# Interface mutations in a minibinder against a DUF1844 protein

The target is a DUF1844 domain-containing protein from a Planctomycetota bacterium.

Target sequence: MAASDPGMPDPADAQPRTMTFLTFLRGLANEALIQFGSIPHPLTGERSVNLPYAAATVEILGILLDKSEGRRTPEEDEYLRTVVKSLGERLAKARAESAGTP

Starting binder: SEAARRYYQERINEIRAGAEYLFPDSPKALKLFRRMADEAEASGASPRTILEILLEVAEMADKEKKKKKKKKKKGGKN

All structures and effects described here come from computational prediction, and none has been measured.

## The surface around target F24

Step 1, E10→A + G18→D + L51→A, is predicted to impair binding severely, leaving the starting design as the incumbent. L51, on binder helix 3, rests against target F24, L28 and I60, a hydrophobic patch that alanine probably cannot fill. In helix 1, E10 has no stable partner, while D18 puts a charge where glycine grazed target F21 and F24. The variant has no reliable placement, and either L51→A or G18→D could be responsible.

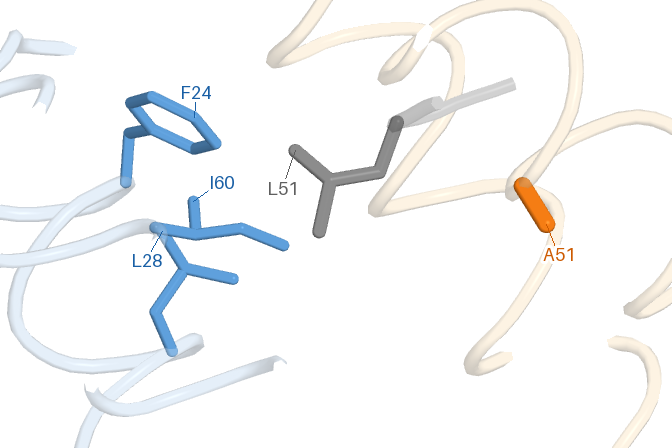
L51→A is overlaid on the earlier pose beside target F24, L28 and I60, with the old side chain gray, the new one orange and target residues blue. Each close-up shows one of several predicted models, with close polar atoms joined by dashes; the text goes by what most predictions agree on, which may be fewer bonds.

Y7→L + L51→F, in step 2, is predicted to weaken binding greatly. Binder Y7, in helix 1, hydrogen-bonds to target E31 and lies against the H41, P42 and L43 loop. Leucine lacks both its ring and its hydroxyl, while phenylalanine may be too bulky at position 51. No dependable complex emerges to distinguish these explanations.

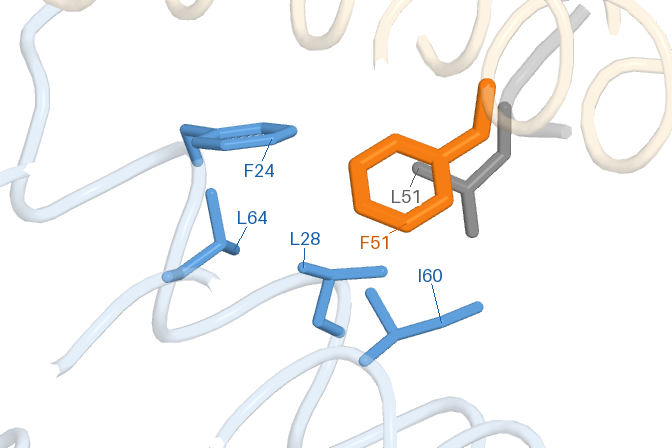
L51→F is shown with target F24, L28, I60 and L64.

Step 3 introduces L54→P + A58→S in helix 3 and is predicted to impair binding. Binder L54 leans on target F24 and A58 on K67, whereas their replacements only brush I60 and I63, respectively. Binder L51 also loses target F24 and I60, and binder R48 loses its hydrogen bond to T57. These wider losses suggest that proline, which cannot donate a backbone hydrogen bond, disturbs the helix.

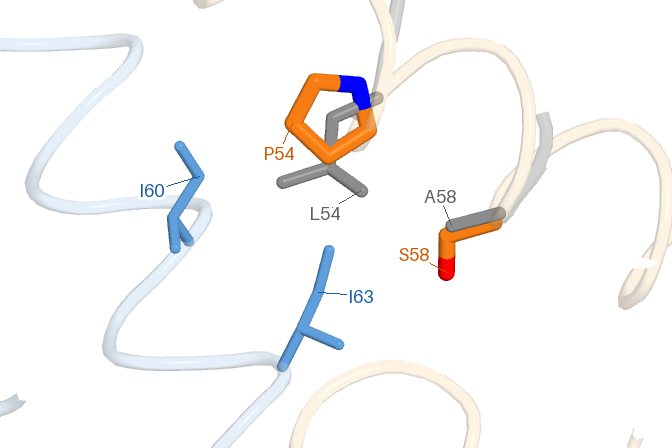
L54→P and A58→S appear with target I60 and I63, the old binder overlaid on the new pose.

## Along binder helices 1 and 3

For step 4, R11→K + A17→M + Y21→P, the prediction is much weaker binding. In the incumbent's helix 1, R11 lightly contacts target E31, A17 meets M19, and Y21 covers T20 and F21. The variant cannot be placed with confidence. Lysine keeps the charge and methionine adds bulk, but proline is the likeliest culprit because it removes a ring and can break the helix.

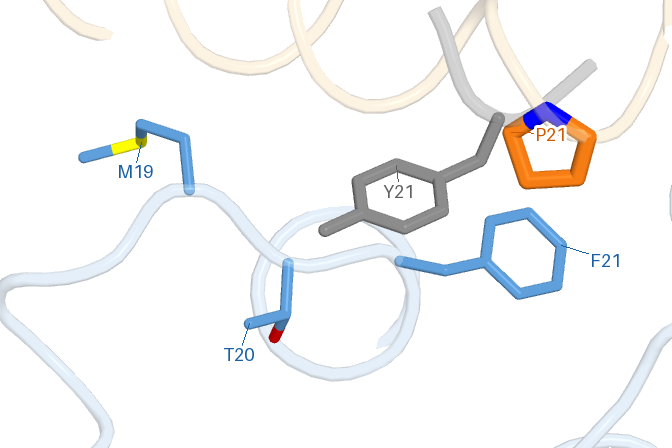
Y21→P is shown with target M19, T20 and F21.

A4→L + L51→P, in step 5, is predicted to impair binding sharply. Binder A4, early in helix 1, only skims target L43, and the variant's pose is too uncertain to show whether leucine fits there. Proline at 51 probably both strains helix 3 and uncovers the target's F24 patch.

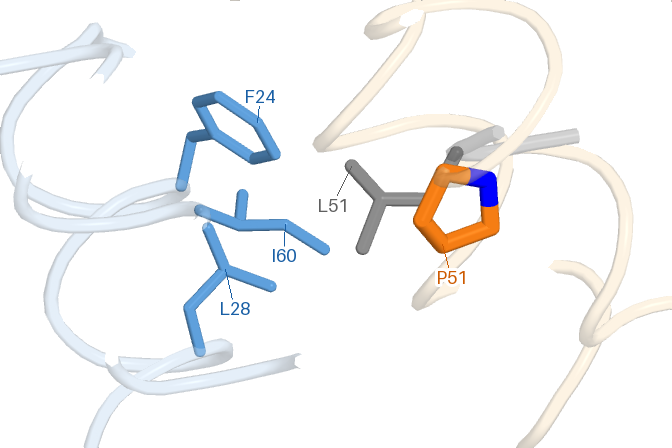
P51 replaces L51 beside target F24, L28 and I60, with the variant overlaid on the earlier pose.

Step 6, A3→N + L22→P + A58→V, is expected to weaken binding substantially and yields no trustworthy arrangement. Binder A3 has only a glancing contact with target L43, L22 sits against L64 from the end of helix 1, and A58 meets K67. All three replacements are poorer helix formers, with proline plausibly the most disruptive.

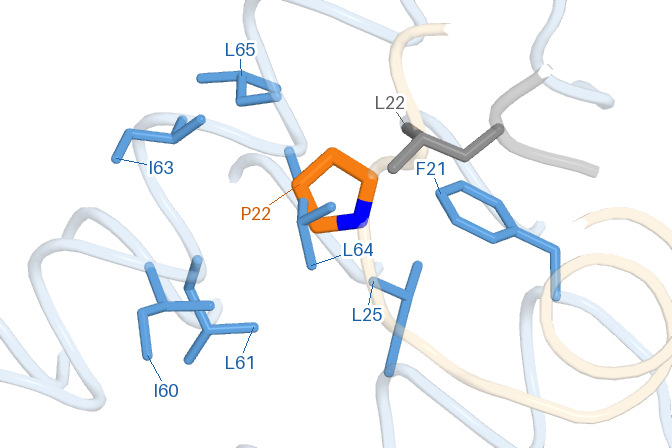
L22→P is overlaid on the earlier pose near target F21, I60, I63 and L64.

## The ends of binder helix 1

Step 7, A4→V + Y21→H, is predicted to improve binding, and both mutations enter the incumbent. The larger V4 makes firm nonpolar contact with target L43, which alanine scarcely reached. Binder H21 gives up target T20 but keeps F21, and it now lies against R71 and hydrogen-bonds to its backbone. Histidine seems suited to a site with both aromatic and polar partners, although either mutation could supply the gain.

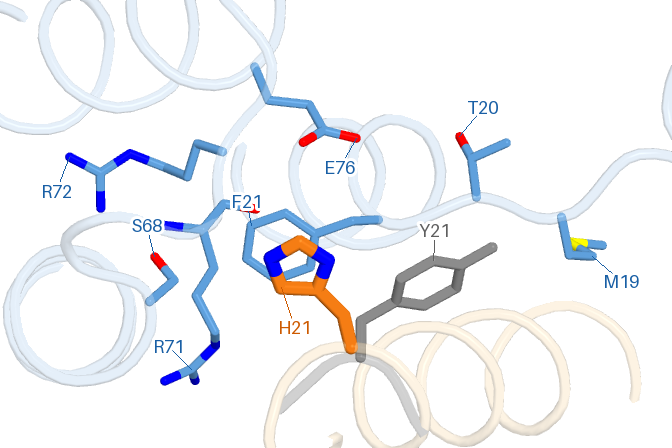
Y21→H is shown among target residues including T20, F21 and R71.

In step 8, Y7→R + H21→M + L55→A is predicted to weaken binding drastically, leaving no credible pose. Arginine replaces the binder ring beside target H41, P42 and L43, and methionine cannot reproduce the hydrogen bond from H21 to target R71. On helix 3, alanine shortens the leucine that meets target I60. Any of these could account for the decline.

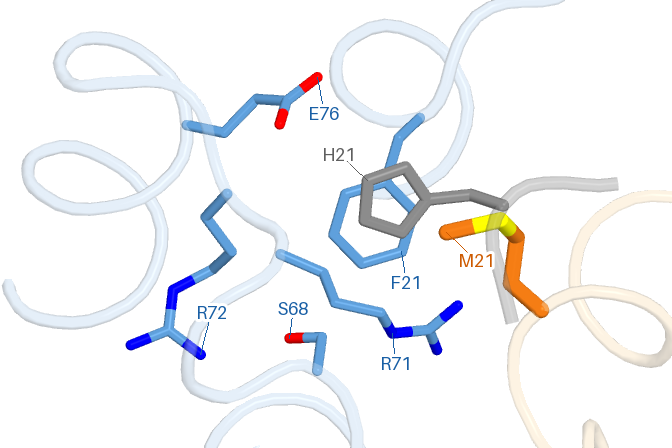
H21→M is shown with target F21, S68, R71, R72 and E76.

E20→R + K72→G, in step 9, leaves predicted binding essentially unchanged and is not retained. Binder E20 has no lasting target contact, while R20 hydrogen-bonds to the backbone of target M19, possibly too exposed a bond to matter. Position 72, far along helix 3, makes no stable contact with either side chain.

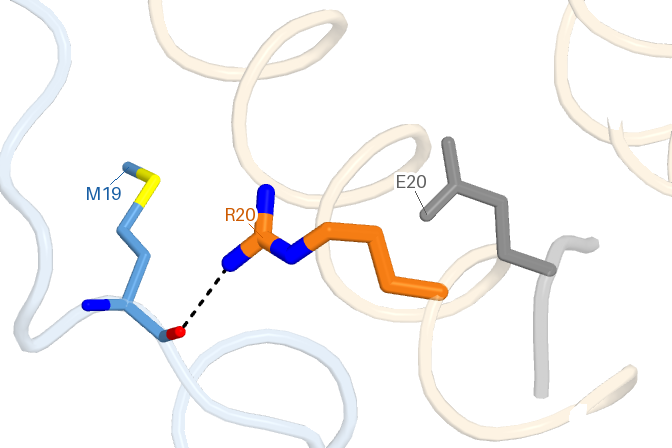
E20→R is shown beside target M19.

## The face toward target M19 and F24

Step 10 combines N13→A + I15→V + P24→A and is predicted to impair binding heavily. Binder N13 grazes target M19, I15 rests on target F24, and the binder's loop residue P24 lies against target R71. Each replacement is smaller and could loosen its contact, but the modelled complex is too uncertain to show which does.

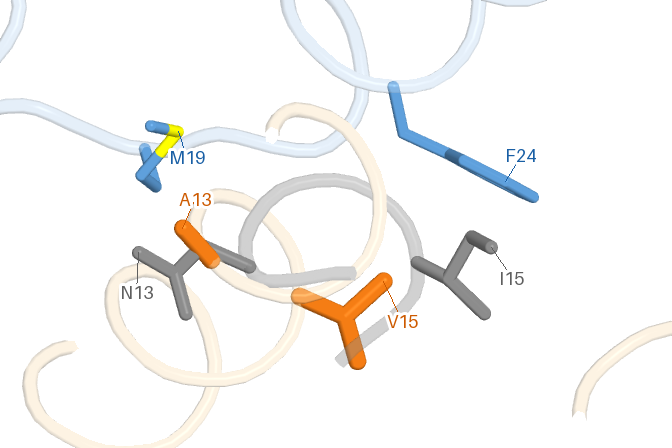
N13→A and I15→V are overlaid on the earlier pose with target M19 and F24.

Predicted binding weakens in step 11, with A17→Y + H21→T. Binder Y17 keeps target M19 and adds T20, and a salt bridge appears between binder R48 and target E31. Binder T21 retains target F21 but loses both the contact with R71 and the hydrogen bond to its backbone. That loss may outweigh the additions, though tyrosine could also be a poor fit.

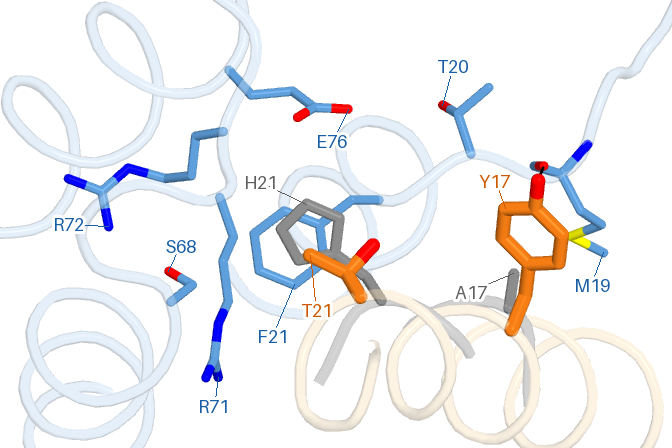
A17→Y and H21→T are shown with target residues including M19, T20, F21 and R71.

Step 12, E14→S + A17→I, is predicted to impair binding. Binder S14 keeps target M19 but trades T23 for F24, while I17 adds T20 to its M19 contact. Elsewhere, binder E10 gains target M19 and binder R48 pairs with E31, but binder Y7 loses target H41 and binder H21 loses its hydrogen bond to R71. Changes at both ends of helix 1 suggest that it settles into a less favorable position.

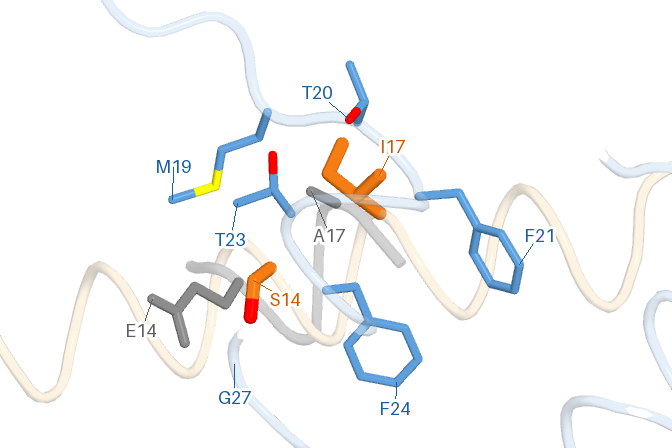
E14→S and A17→I are shown with target residues including M19, T20, T23 and F24.

In step 13, I15→V + E20→R + K72→G is predicted to weaken binding greatly. The latter two mutations were neutral together in step 9, which singles out I15→V. Binder V15 still touches target F24, and positions 20 and 72 have no stable partners, so the contacts do not explain the size of the effect. Isoleucine's extra carbon may be needed for a snug fit or to support the binder's own core.

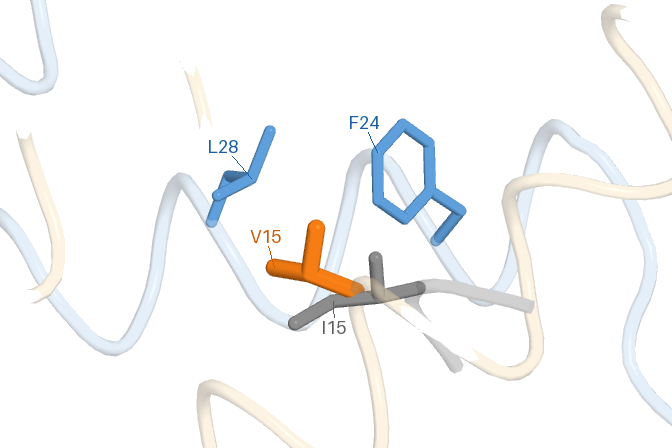
I15→V is shown with target F24 and L28.

Y8→L + E14→W, in step 14, brings a steep predicted drop in binding and no convincing pose. Binder Y8 has no persistent target contact in the incumbent, whereas E14 lies along target M19 and T23. A rigid tryptophan may not fit where flexible glutamate does, although an effect of L8 on the binder's fold cannot be excluded.

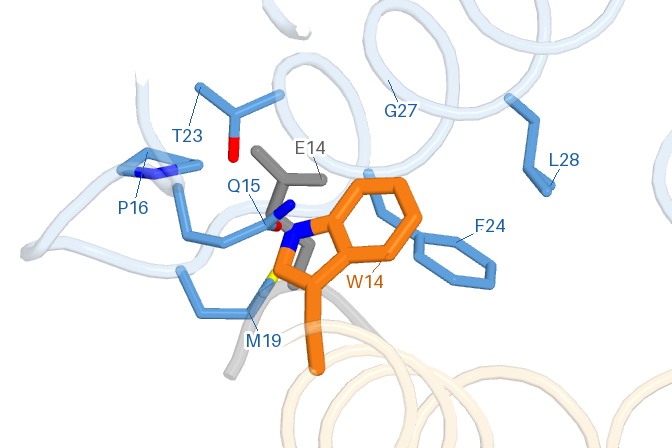
E14→W is shown among target residues including M19, T23 and F24.

## Target F24, L64 and the flanking sites

Step 15, E10→R + P24→A + L54→F, is predicted to strengthen binding, and all three mutations join the incumbent. Binder F54 keeps target F24 and extends to L64, plausibly covering more hydrophobic surface than leucine. Binder R10 lies along target M19, which glutamate only skimmed, while A24 largely withdraws from target R71. Binder R11 also settles against target G27 and hydrogen-bonds to its backbone. The individual contributions remain unresolved.

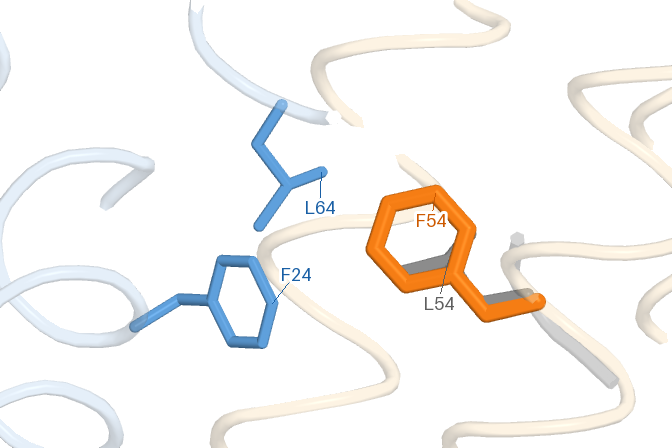
L54→F is shown with target F24 and L64, the old binder overlaid on the new pose.

With I15→V + F54→L + K71→S, step 16 is predicted to impair binding severely and has no reliable placement. Binder I15 and F54 both contact target F24, and both shrink here, while binder K71 has no regular partner. Because I15→V is already implicated, this step cannot establish the value of F54.

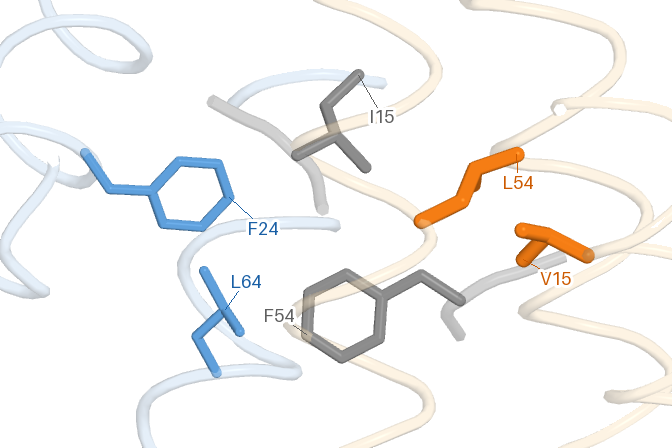
I15→V and F54→L are shown with target F24 and L64.

Step 17, A17→G + D62→I, is predicted to weaken binding markedly. Binder G17 only brushes target P16 and M19, where alanine sat firmly against M19. On helix 3, I62 still touches target K67 but cannot form aspartate's salt bridge. Binder N13 leaves target M19 and, along with R6 and Q9, engages target A12. These new contacts apparently do not offset the lost charge pair, the more flexible helix, or both.

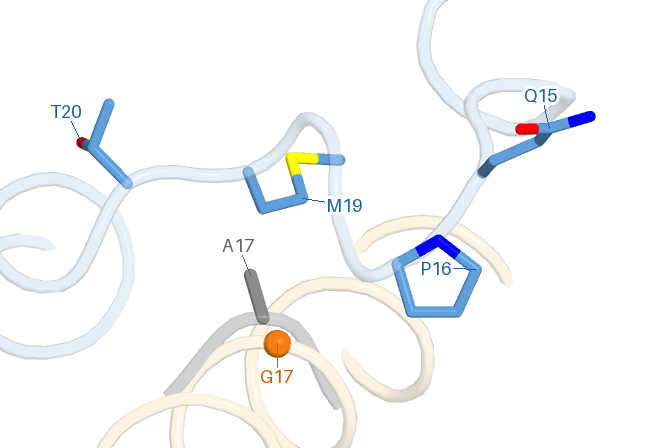
A17→G is shown with target Q15, P16, M19 and T20.

## The interface as a whole

The best design comes from step 15 and carries A4→V + E10→R + Y21→H + P24→A + L54→F. It has a confidently modelled interface and is predicted to bind far better than the starting design.

Final binder: SEAVRRYYQRRINEIRAGAEHLFADSPKALKLFRRMADEAEASGASPRTILEIFLEVAEMADKEKKKKKKKKKKGGKN

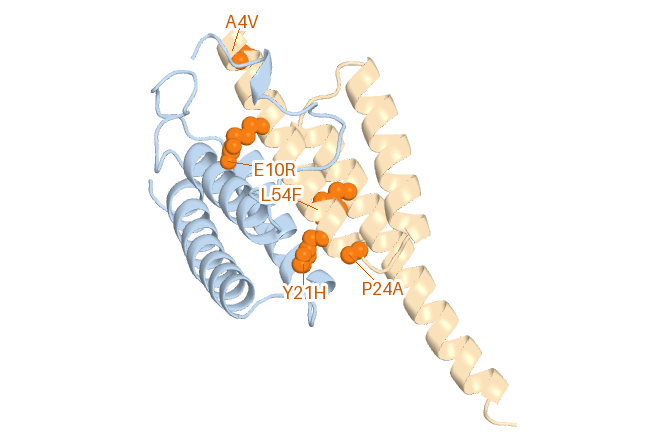
The final complex shows the target in pale blue, the binder in pale orange and side chains that differ from the start as orange spheres.

The predictions favor close hydrophobic coverage of target F24, I60 and L64, supplied by binder I15, L51, F54 and L55. Isoleucine at 15 has the most direct support, while most other preferences rest on combined mutations. Valine at 4 and tyrosine at 7 suit the target loop around L43. Binder R10, N13, E14 and a small A17 surround target M19, and histidine at 21 offers a ring to target F21 and a hydrogen bond to the R71 backbone.

Around these sites, the favored design pairs opposite charges: binder R11 and R48 with target E31, binder E59 and D62 with target K67, and binder D25 with target R71. Binder K65 remains close to target R71, a possible repulsion that goes untested.

The predictions argue against valine at 15 and, less directly, against prolines in the contacting helices, replacing Y7, L51 or H21, glycine or bulky residues at 17, and removing the charge at 62.